Side-chain changes in a minibinder against a Veillonella 4Fe-4S protein

The target was the 4Fe-4S dicluster domain-containing protein from Veillonella.

Target sequence: MKFYIEPRQCICCAACAQECEYNSIAGPKDEADSQMNSQEIHALRSFRILDSCIGCGDCYEICPVGAIKLIK

Starting binder sequence: SLLMLLRRAARSRGRRMRRYARMFVREARREMRRLRLSRRNRDTIRSMLRTIEIVMSGRPPELARGPTNENVLMILEVIIQILNN

Folding the sequences together gives this model.
């Protein structure tokens, strides 16, 4: 299964990252890469699920605001 | 109360806001010991309180950039909602 974090719903509480045993969730960043457009910069304001994610769903279950979505 | 501490933190900045947030964390931890929370809710709140403590202490986070003041206030509000289930 694959998951993503909806940036507009994320409150940056870090609960998902703290629970991930595979360190597959990256936190928000201060500065944009010079190669990023404005939409990519907005996405950096939230936690993000990395490609190392195995799809266990622990983050999906722990998120208190439902910001983590299942990709069909 | 947790709601009073949230309201005071929301009206404060800098050192005062951090003081109210730390008081919130201490009070919330006491409430968690008193209440019957599901394992998931307990783990979620514990993680959220840890995040607040790290941000309010001023220590460099192990994760990337930590939450903003707005994020902190939103986190406190969600904790109250979960505790009041």
């Amino acid at each position: 299964m694959k998951f993503y974090i909806e940036p507009r719903q994320c409150i940056c509480c870090a609960a998902c990252a703290q629970e991930c045993e595979y360190n597959s969730i990256a936190g928000p960043k201060d500065e944009a890469d010079s190669q990023m457009n404005s939409q990519e910069i907005h996405a950096l304001r939230s936690f993000r699920i990395l490609d190392s994610c195995i799809g266990c769903g622990d983050c999906y279950e722990i998120c208190p605001v439902g910001a983590i979505k299942l990709i069909k | 109360s947790l709601l009073m501490l949230l309201r005071r933190a929301a009206r404060s900045r800098g050192r005062r806001m951090r003081r109210y947030a730390r008081m919130f964390v201490r009070e919330a931890r006491r409430e968690m010991r008193r209440l019957r929370l599901s394992r998931r809710n307990r783990d979620t709140i514990r993680s959220m309180l840890r995040t607040i403590e790290i941000v309010m202490s001023g220590r460099p986070p192990e994760l990337a950039r930590g939450p903003t003041n707005e994020n902190v206030l939103m986190i406190l509000e969600v904790i109250i909602q979960i505790l009041n289930n």

Computation, not experiment, underlies every structure and every effect on binding described here.

Trial 1. The predicted effect of V78M was reduced binding relative to the starting design, our first baseline. In binder helix 4, V78 had rested against the target's I11 and P64. The variant could not be placed reliably, so we can only infer that the longer methionine fitted poorly. Valine stayed.

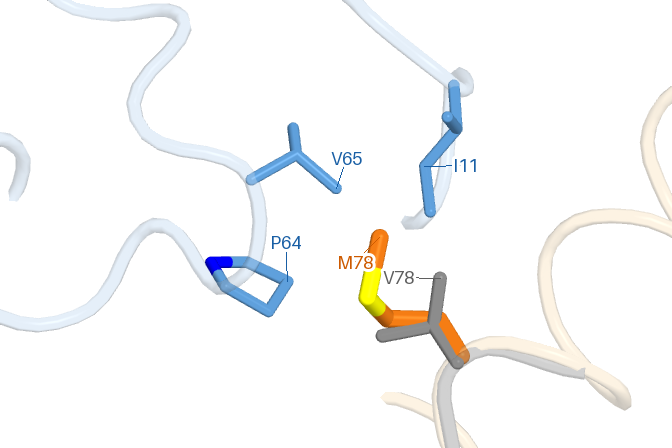
V78M laid onto the earlier pose near target I11, P64 and V65, with the old side chain gray, the new one orange and target residues blue. The close-ups each come from a single predicted structure, whose polar contacts are dashed; the description keeps to bonds found in a majority of the models.

Trial 2. For S47Y, predicted binding was higher. In helix 3, serine had touched target A15 and hydrogen-bonded through its backbone to Q18. Tyrosine kept both contacts, packed against target Q18, E19 and I62, and hydrogen-bonded to E19. Its broad ring and polar tip probably reached surface that serine could not. S47Y entered the baseline.

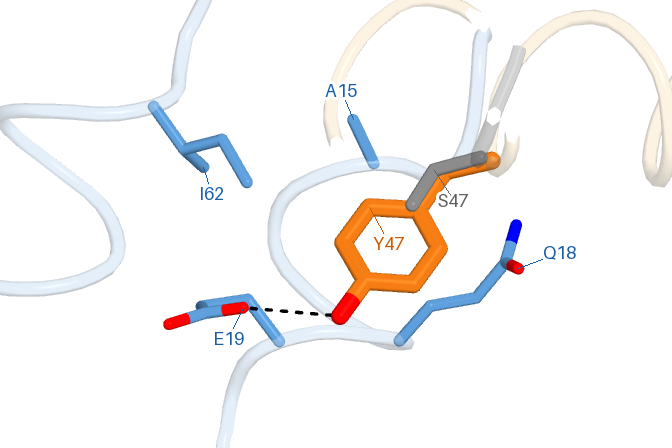
S47Y with target A15, Q18, E19 and I62.

Trial 3. As for R40K, the binder was predicted to bind about as well as before. In helix 3, arginine had formed a salt bridge with target E61, whereas lysine only grazed E61 and I62. A new bridge between binder R65 and target D30 may have compensated. Arginine was kept.

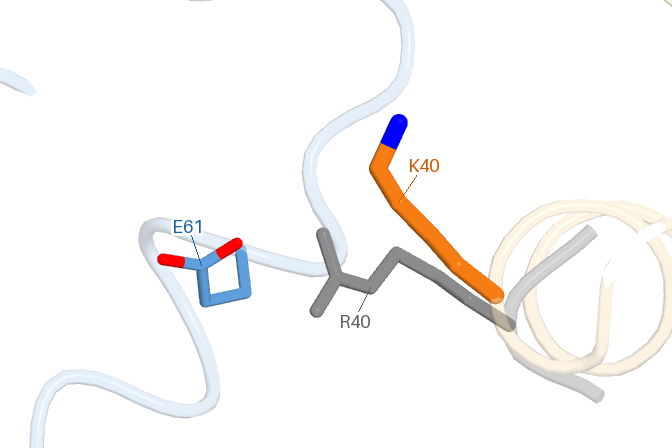
R40K beside target E61.

Trial 4. With M48E in place, the binder was expected to bind far worse. M48, in helix 3, had lain against target C13 and P64. No dependable pose emerged for the variant, but burying a charge on that nonpolar patch would plausibly be costly. The change was dropped.

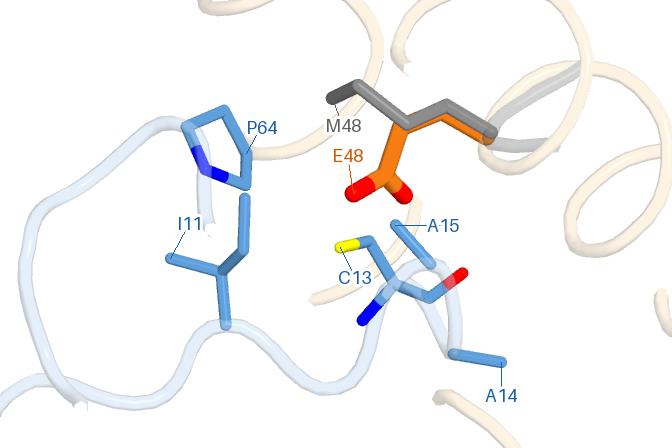
M48E laid onto the earlier pose, with target I11, C13, A14, A15 and P64.

Trial 5. The Y47I variant was a weaker predicted binder than the baseline. Isoleucine still touched target A15 and Q18 but lost tyrosine's hydrogen bonds and its reach to E19 and I62. Binder T44 and T51 also lost hydrogen bonds, to target I62 and Q18 respectively. Hydrophobicity alone seemed insufficient, and tyrosine stayed.

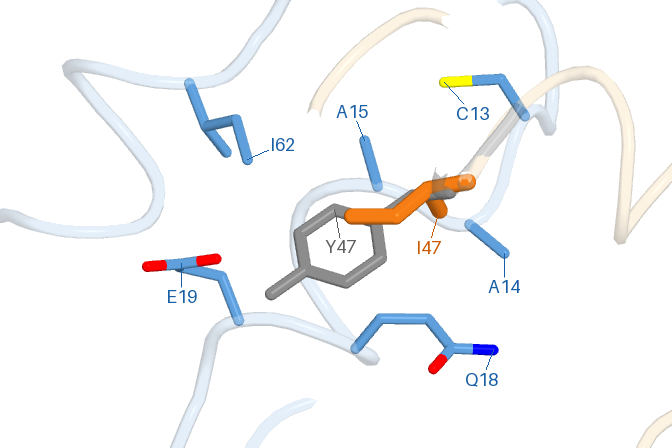
Y47I with target C13, A14, A15, Q18, E19 and I62.

Trial 6. With D43R in place, the modelled binder appeared to outbind the baseline by a wide margin. Aspartate, in helix 3, had held a negative charge near the target's negative E19. Arginine replaced that likely repulsion with a salt bridge and also leaned on target I62. Although binder R40 stopped packing against target E61, D43R was carried forward.

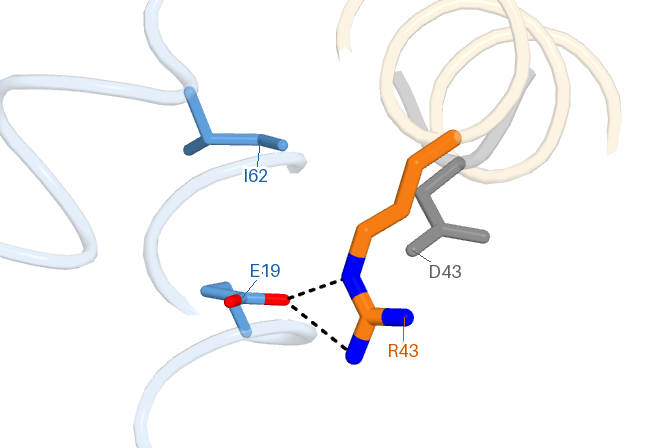
D43R with target E19 and I62.

Trial 7. R43T left predicted binding comparable to the baseline. Threonine kept the contact with target I62 but lost the bridge to E19, while binder R40 and R65 gained bridges to target E61 and D30 respectively. Those may have compensated, or removing aspartate may have mattered more than adding a positive charge. Arginine remained.

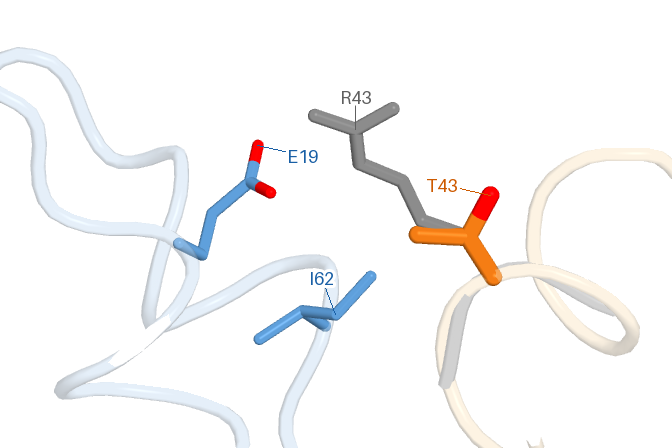
R43T with target E19 and I62.

Trial 8. For T44I, computed binding was steady. In helix 3, threonine had packed against target I62 and P64 and hydrogen-bonded to the I62 backbone. Isoleucine, lacking a hydroxyl, kept only the packing, which apparently sufficed. The baseline kept threonine.

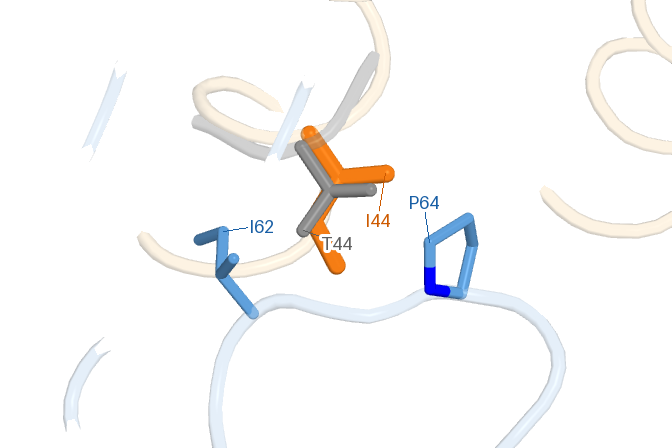
T44I with target I62 and P64.

Trial 9. As for R43G, the binder ended up far worse in predicted binding, with no trustworthy pose. Glycine had no side chain to replace arginine's contacts with target E19 and I62. Since threonine had been tolerated, lost packing or a loosened helix seemed likelier causes than lost charge alone. The change was discarded.

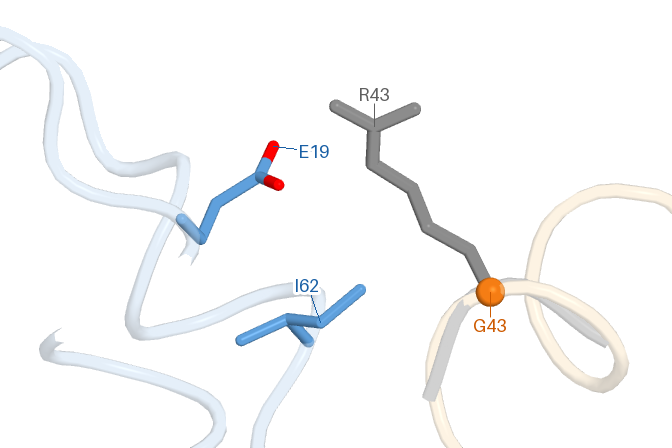
R43G laid onto the earlier pose, with target E19 and I62.

Trial 10. With M48D in place, the expected binding was far weaker, and the complex could not be modelled with confidence. Like glutamate, aspartate put a carboxylate where methionine had covered target C13 and P64, again suggesting that this patch disfavored negative charge. Methionine stayed.

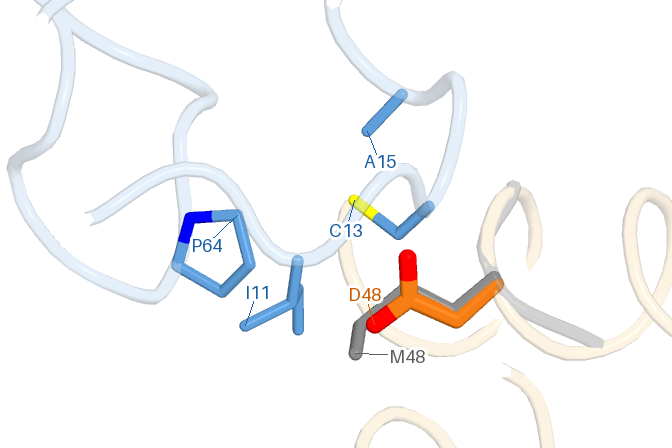
M48D laid onto the earlier pose, with target I11, C13, A15 and P64.

Trial 11. The Y47R variant was computed to be a weaker binder than the baseline. Arginine kept the contacts with target A15 and Q18 and formed a salt bridge with E19, while binder R65 gained contact with target D30. However, tyrosine's packing against target E19 and I62 was gone, and charge pairing apparently could not replace it. Tyrosine was retained.

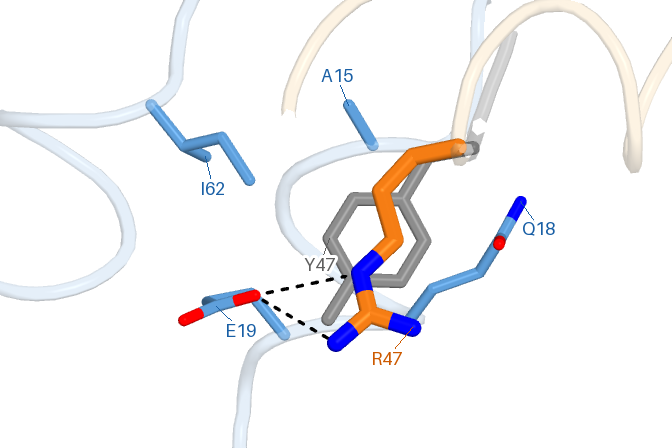
Y47R with target A15, Q18, E19 and I62.

Trial 12. With R50N in place, the binder appeared to match the baseline in predicted binding. Arginine, in helix 3, had only brushed target Q18, whereas asparagine hydrogen-bonded to it. Binder R65 gained packing and a salt bridge with target D30, and binder N71 a hydrogen bond to the target's I11 backbone. These gains did not explain the level outcome, and R50 stayed.

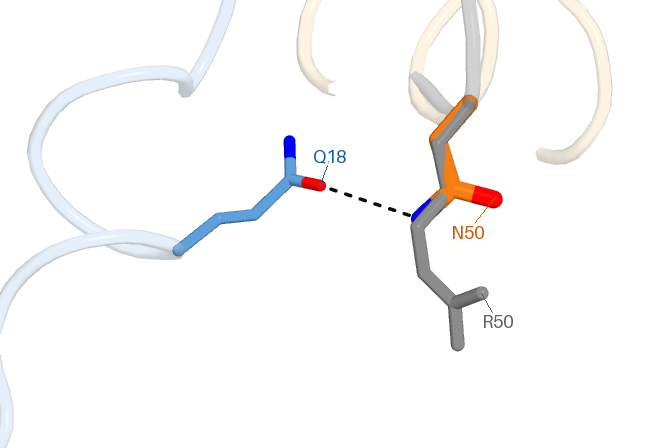
R50N beside target Q18.

Trial 13. The predicted effect of P67I was improved binding. This binder loop proline had scarcely reached target C12, but isoleucine settled against target P28 and F47. Binder L63 also gained contacts with target A17 and F47, suggesting that the loop now covered this hydrophobic patch more fully. P67I joined the baseline.

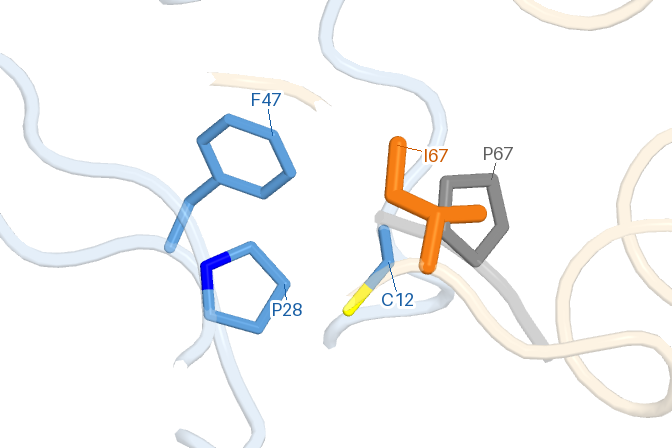
P67I with target C12, P28 and F47.

Trial 14. For L63M, modelled binding held steady. In the same loop, leucine had contacted target A17 and F47, while methionine contacted A14 and F47. Either nonpolar side chain seemed able to cover the aromatic ring. Leucine was kept.

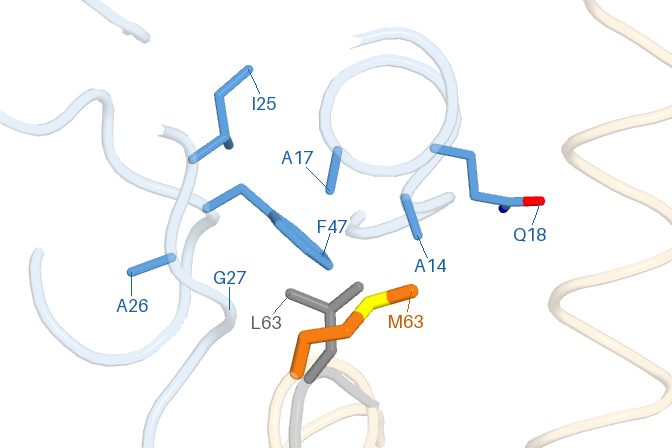
L63M among target residues including A14, A17 and F47.

Trial 15. As for N71D, predicted binding ended up about where it had been. In helix 4, aspartate preserved asparagine's contact with target C12 and added a salt bridge to the target's R45. Binder I75 lost its packing against target I11, perhaps offsetting that gain. Asparagine remained.

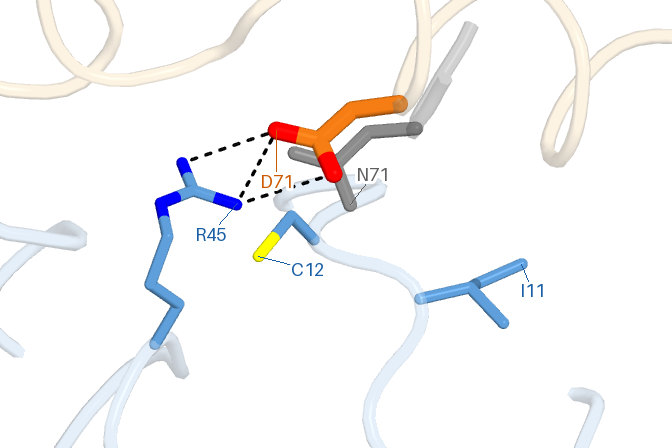
N71D with target I11, C12 and R45.

Trial 16. With T44V in place, the binder was expected to bind much the same. Valine, similar in shape to threonine, kept the packing against target I62 and P64 without the hydrogen bond to the I62 backbone. As with isoleucine, that bond seemed dispensable. The change was not carried forward.

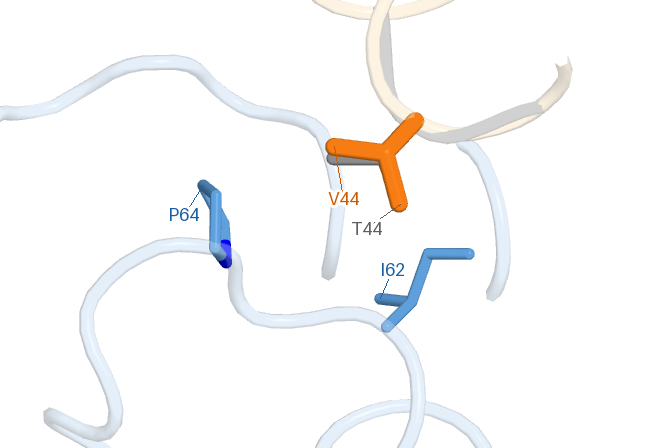
T44V with target I62 and P64.

The best design overall carried D43R/S47Y/P67I. It had a confidently modelled interface and was predicted to bind far better than the start.

Final binder sequence: SLLMLLRRAARSRGRRMRRYARMFVREARREMRRLRLSRRNRRTIRYMLRTIEIVMSGRPPELARGITNENVLMILEVIIQILNN

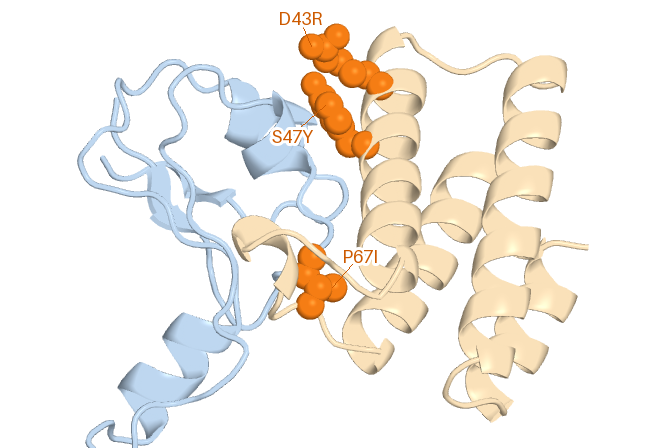
The final complex, with the target pale blue, the binder pale orange and the side chains of D43R/S47Y/P67I as orange spheres.

So what did this target want from a binder? Along helix 3, the predictions favored tyrosine at position 47, spanning target A15, Q18, E19 and I62, over serine, isoleucine or arginine. At binder position 43 they favored arginine or threonine, each touching target I62 without repelling E19. Methionine suited position 48, against target C13 and P64, while position 44 accepted threonine, valine or isoleucine.

In the binder's loop, the predictions favored nonpolar side chains around target F47: isoleucine at 67, and leucine or methionine at 63. In helix 4, compact V78 joined M74 and I75 around target I11. Those last two were never varied, nor was binder T51, which hydrogen-bonded to the target's C13 backbone and Q18.

The predictions argued against acids at binder position 48, aspartate or glycine at 43, and methionine at 78, and extra polar contacts at 50 or 71 brought no clear benefit. Overall, they favored close packing over the target's nonpolar patches, with no negative charge facing its E19.